# Shaping a minibinder for 40S ribosomal protein S15

The target, 40S ribosomal protein S15: MGLIKKLRKAKSEAKPNEKPDTVKTHLRDMIVVPEMIGSVIGVYSGKEFNTVEIKPEMVGHYLAEFSISYKPVKHGRPGIGATHSSRFIPLK

The starting binder, 73 residues long: SPSYRERIAAGEPMSRAELRDYLRILDAAIPGLERAVAEQRRRGRHREADRNERSFRRSVDDRRDVIRRLLAQ

Computed backbone of the complex, before any changes:
Amino acid sequence: MGLIKKLRKAKSEAKPNEKPDTVKTHLRDMIVVPEMIGSVIGVYSGKEFNTVEIKPEMVGHYLAEFSISYKPVKHGRPGIGATHSSRFIPLK
Amino acid sequence: SPSYRERIAAGEPMSRAELRDYLRILDAAIPGLERAVAEQRRRGRHREADRNERSFRRSVDDRRDVIRRLLAQ
């Protein structure tokens, strides 16, 4: 199993008080599990990897739920309205 | 810093508050894992299901350990 092992390694190599290095994955259909809390994961969205820091509230949800594309529309409303829960807006 | 999972596996002491917090987190994870495994098995996605099932079983085991520790305090 690659993802959990890589996340564990990234945490073990992190300095105290610093976030672990980002681990990229295509595993959009994996459920967020307790081992992932505090990890920083780059989740593939179809074009790019969207970085998300895993919070306890995310446990039990698919990783895909946190990998959305967000770009401000130059002459329209920002895309933030496409995500109606601020808890799940990806951190960059 | 190490996760609750890693601290449990290492036998590290955990406060009552930390054990209650982990129990809450585990209870959030377990239904999602169970549902994902069942759906993935139904669709023939056994590698994906195996991955989530390992996490499910570990979560159940940790939940039992957390409860045991809370009762011992």

The site is a largely nonpolar patch formed by target I31, V33, P34, I37, P56, V59 and Y62, with acidic D29 and E35 alongside. The binder lays helix 2 across it, while helices 1 and 3 add flanking contacts.

Structures and outcomes alike are computed: a prediction of the interface, not an experiment, decides each verdict. Each candidate is made from and compared with the template, the best design so far, and its edits carry forward only if it becomes the new template. Edited positions always belong to the binder.

## Helix 2 and the nonpolar patch

What does A36W do in helix 2? It is strongly disfavored by the calculation. Alanine rests against target I31 and Y62, whereas with tryptophan the binder has no reliable predicted placement. Large nonpolar groups help only where there is room, and this spot probably has too little.

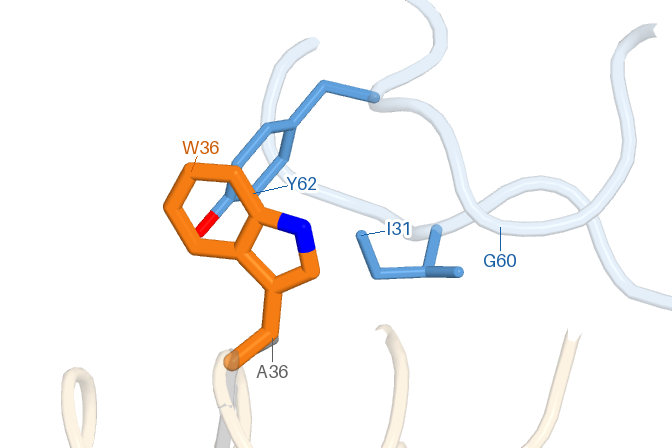
A36W laid onto the template's pose near target I31, G60 and Y62, with the old side chain gray, the new one orange and target residues blue. Throughout, dashed lines are the polar contacts of just the one model drawn; the text goes by what most predictions agree on, which may be fewer bonds.

How does I25F, a branched side chain exchanged for a ring, fare? This candidate is expected to be a much weaker binder. Isoleucine fits against target P34, I37 and P56, and phenylalanine leaves the pose uncertain. Both are hydrophobic, so size or shape is the likely issue.

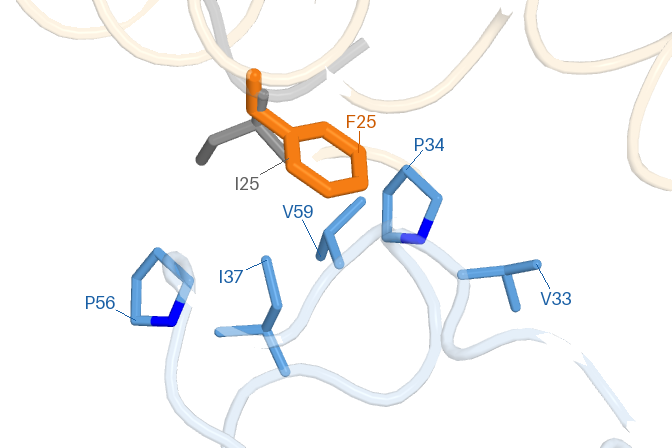
I25F laid onto the template's pose, with target V33, P34, I37, P56 and V59.

What happens with L33V and A36S together? The pair is predicted to impair binding severely. Binder L33 meets target I31 and V33, and binder A36 meets target I31 and Y62; afterward, no dependable arrangement emerges. Valine's shorter reach or serine's polarity could be responsible, but their effects cannot be separated.

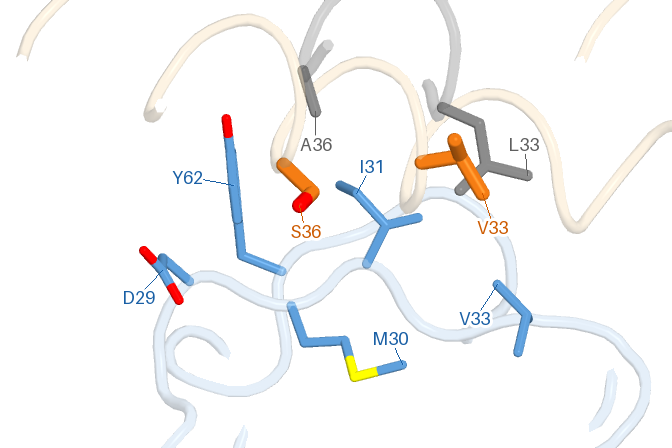
L33V and A36S laid onto the template's pose, near target I31, V33 and Y62.

What comes of adding a side chain with G32Y? The calculation disfavors it. Glycine only grazes target I31 and G60, and the tyrosine version cannot be placed with confidence. Light contact at a glycine need not mean a cavity: the helix may pass too close to admit a ring.

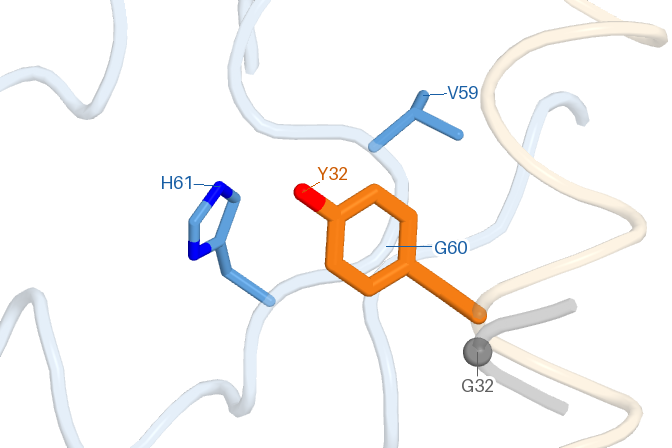
G32Y with target V59, G60 and H61.

How do A29R and R54M work in combination? Predicted binding is greatly diminished. Binder A29 lies against target P34, while binder R54, in helix 3, has no consistent partner. With both edits the pose becomes unreliable. A long, charged arginine may crowd the nonpolar patch, although this candidate does not isolate it.

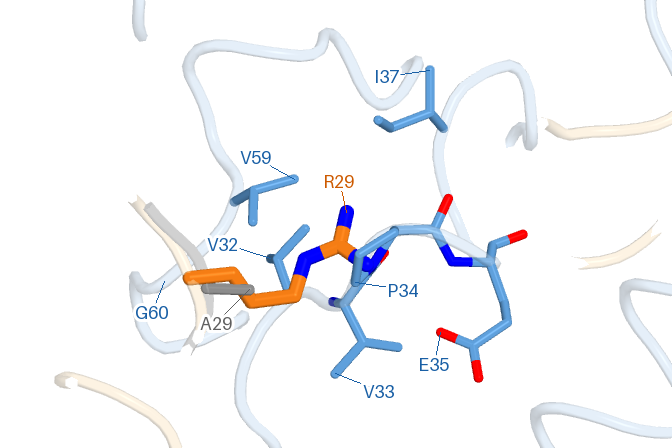
A29R laid onto the template's pose, near target V33, P34, E35 and V59.

And A36Q paired with R51N? A far weaker binder is expected. In the template, A36 touches target I31 and Y62, and R51 reaches target M1 and L27; the candidate finds no convincing fit. Glutamine may be too bulky, asparagine too short, or both.

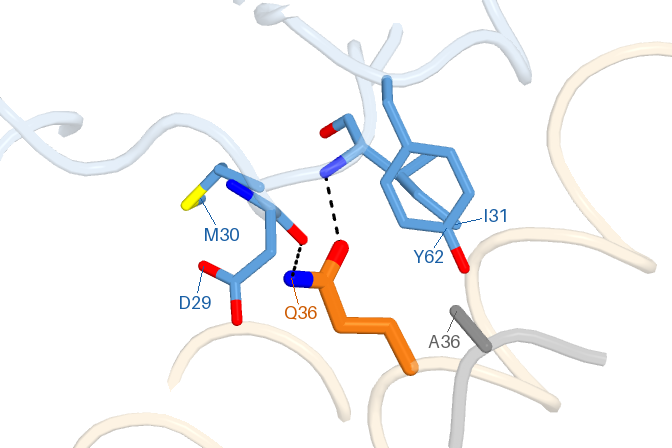
A36Q with target D29, M30, I31 and Y62.

What does Q40Y change further along helix 2? It is predicted to impair binding. Glutamine forms a hydrogen bond to the backbone of target D29, while tyrosine leaves the binder's position in doubt. Tyrosine can form hydrogen bonds too, but its rigid ring probably cannot reproduce the amide's geometry.

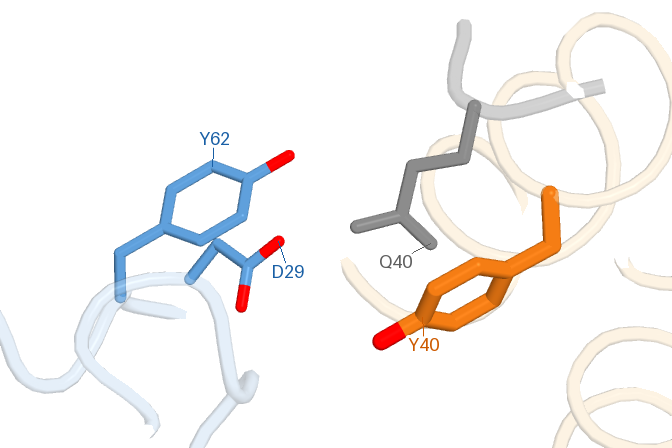
Q40Y with target D29 and Y62.

## Helix 3 and its surroundings

What is the effect of R54I alone? It is strongly favored by the calculation, and this candidate becomes the template. Neither arginine nor isoleucine holds a steady contact with the target, so contacts do not explain the gain. An effect on the binder's own packing or charge is possible.

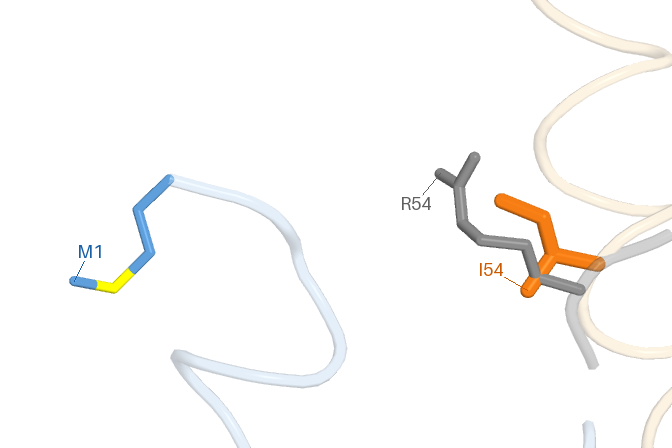
R54I with target M1.

What follows from removing a negative charge with E48Q? The edit is predicted to diminish binding sharply. Glutamate lies against target D29 despite their like charges; glutamine keeps that contact and adds a hydrogen bond to it. The local chemistry looks more comfortable, so it does not account for the outcome.

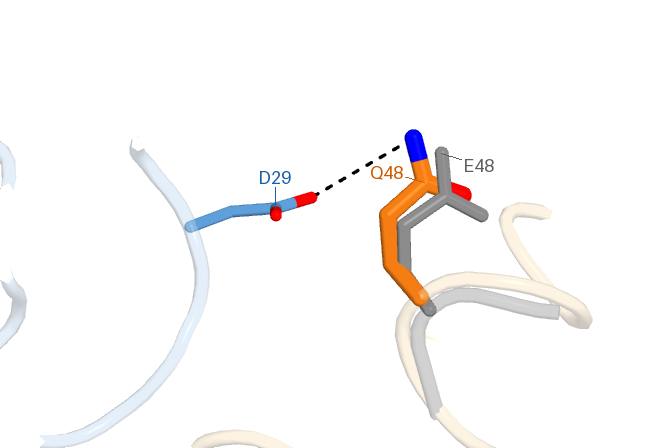
E48Q with target D29.

How about a nonpolar residue there, with E48L? This candidate is expected to be a weaker binder. Leucine loses touch with target D29, and the pose shifts. Binder I25 and A28 gain contact with target P56, and binder A29 with target V59. However, binder Y22 and I25 leave target P34, and the template's salt bridge from E6 to target R8 breaks. Those losses may outweigh the gains.

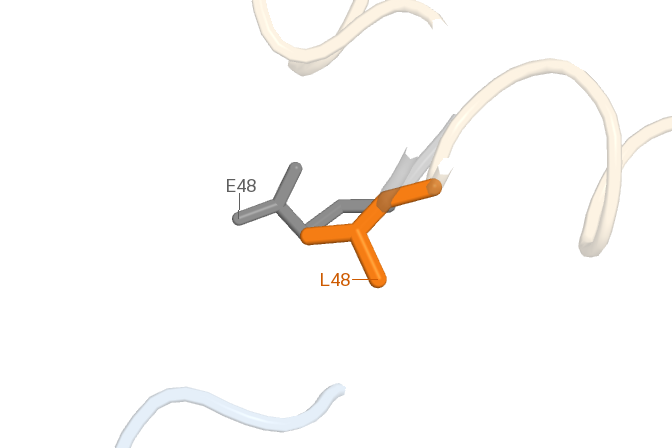
E48L, with the old binder laid onto the new pose and no target residue close enough to draw.

## The margins of helices 2 and 3

What does trimming a methyl group with A28G do? It is heavily disfavored by the calculation. Alanine brushes target V59 and G60, while glycine has no lasting contact, and the binder moves. Binder I25, A29 and L33 pick up target P56, V59 and P34, respectively, but binder Y22 loses target P34, and binder I25 loses target P34 and V59. In this template, the rearranged packing seems a poor exchange.

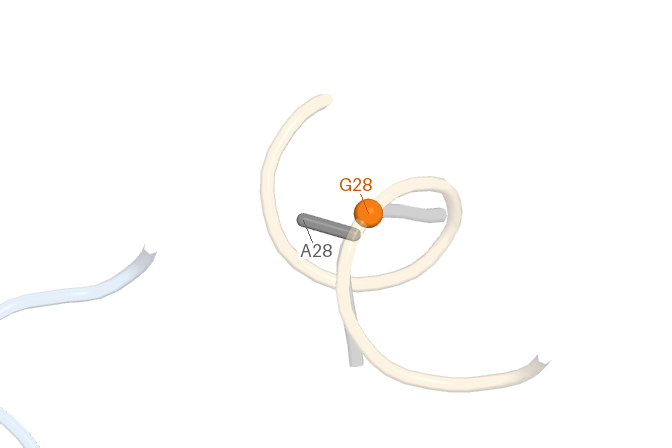
A28G, with the old binder laid onto the new pose and no target residue within drawing range.

Does D50A, in helix 3, make a difference? It is predicted to impair binding. Neither residue engages the target consistently, so the contacts offer no explanation. Aspartate might instead support the binder's own structure.

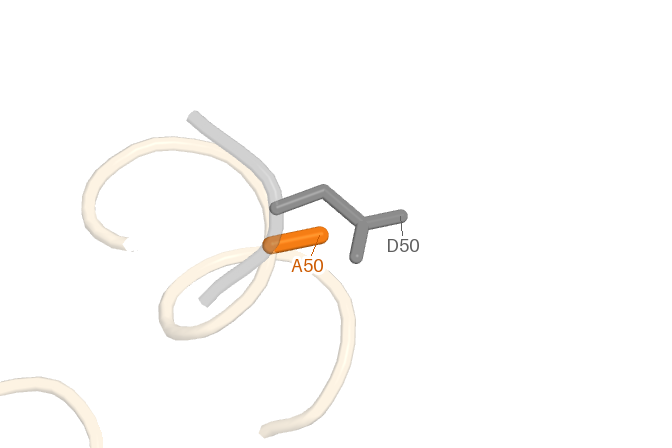
D50A, with no target residue near enough to show.

What if A28G and E48Q are combined? The result is expected to be a much weaker binder. The template's A28 skims target V59 and G60, and its E48 meets target D29; the candidate has no trustworthy pose. Each edit is disfavored alone on this template, and neither rescues the other.

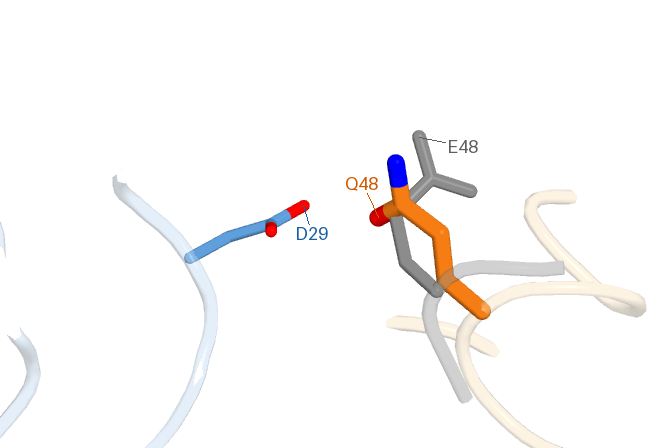
E48Q laid onto the template's pose, with target D29.

## Helix 1 and target E35

How does R5K, one positive residue for another, turn out? It is predicted to improve binding and joins R54I in the template. Like arginine, lysine lies against target E35 and forms a salt bridge with it. Both suit an acidic partner, and the unchanged contacts do not reveal why lysine is preferred.

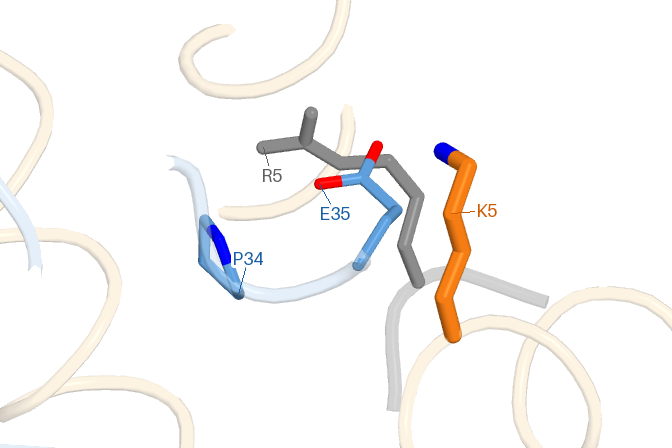
R5K with target P34 and E35.

## Around target V33 and V59

What happens when A28G comes with S55G? The pair is predicted to boost binding, and both edits enter the template. Position 28 keeps its faint contact with target V59 and G60. Position 55 goes from grazing target I4, M30 and V33 to grazing only V33. Meanwhile, binder I25 gains target P56, and binder A29 gains target V59.

Those two gains also appear with A28G alone, but here the contacts with target P34 survive. Losing the serine side chain might allow a closer fit. Still, S55G is never tried alone and the template now carries R5K, so neither glycine can take the credit.

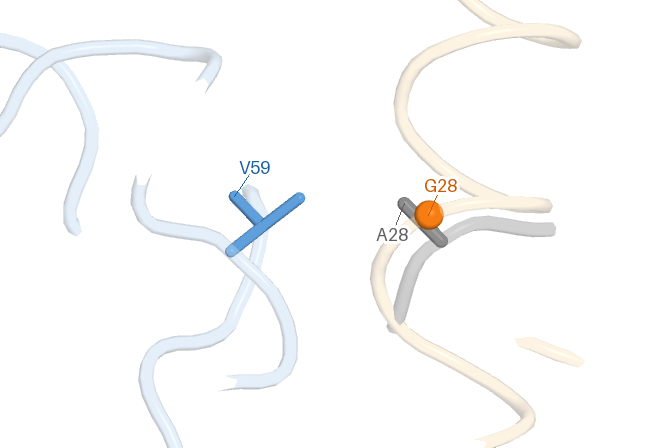
A28G with target V59.

What does introducing an acid with A29E do? The calculation strongly disfavors it, and the template stands. Alanine nestles against target P34 and V59, whereas glutamate yields no reliable placement. A larger, charged group is probably hard to bury against these nonpolar residues, which also fits the earlier candidate containing A29R.

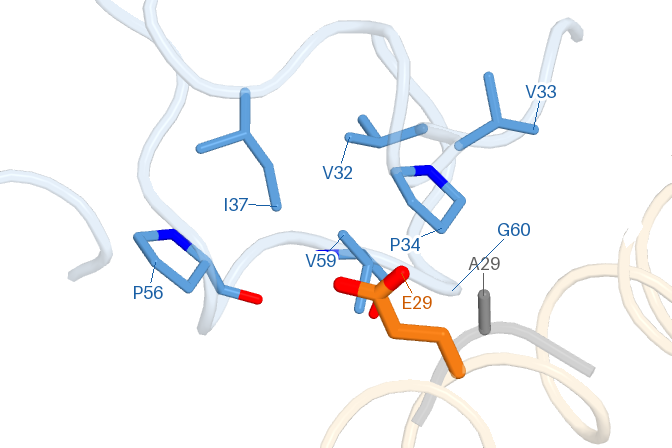
A29E laid onto the template's pose, near target P34, I37, P56 and V59.

## The whole interface

The best design overall carries R5K, A28G, R54I and S55G, and is expected to be a much stronger binder than the start, with a confidently predicted interface.

Its sequence: SPSYKERIAAGEPMSRAELRDYLRILDGAIPGLERAVAEQRRRGRHREADRNEIGFRRSVDDRRDVIRRLLAQ

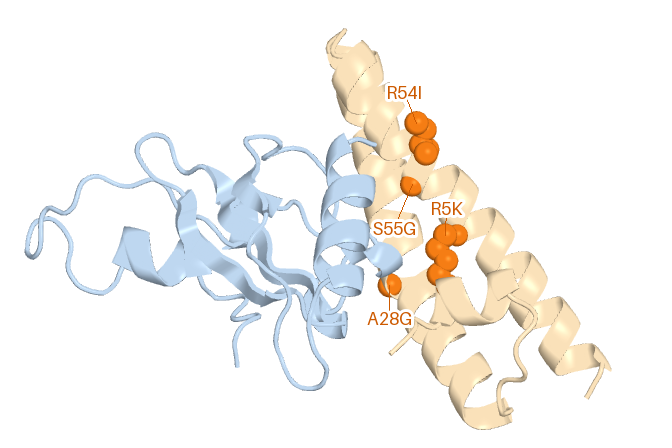
The final complex, with the target pale blue, the binder pale orange and side chains that differ from the start as orange spheres.

What does this target want from a binder? The predictions favor a closely fitted nonpolar face on helix 2. Binder Y22 covers target P34, and the branched binder I25 spans target P34, I37, P56 and V59. Binder L33 meets target I31 and V33. Small alanines suit binder positions 29, against target P34 and V59, and 36, against target I31 and Y62.

Around that face, the favored design uses the amides of Q40 and N52 to form hydrogen bonds with the target backbone, both at D29 and the latter also at I31. Binder R51 rests against target L27, and binder position 5 offers a positive charge to target E35, with lysine preferred to arginine. The calculation also prefers binder I54, E48 and D50 to the alternatives tried, for reasons their own contacts leave unclear. Glycine at binder position 28 is favored only in the design that also has G55 and K5.

The predictions argue against aromatic rings at binder positions 25, 32, 36 and 40, charge at position 29, and shifts that pull binder Y22 and I25 away from target P34.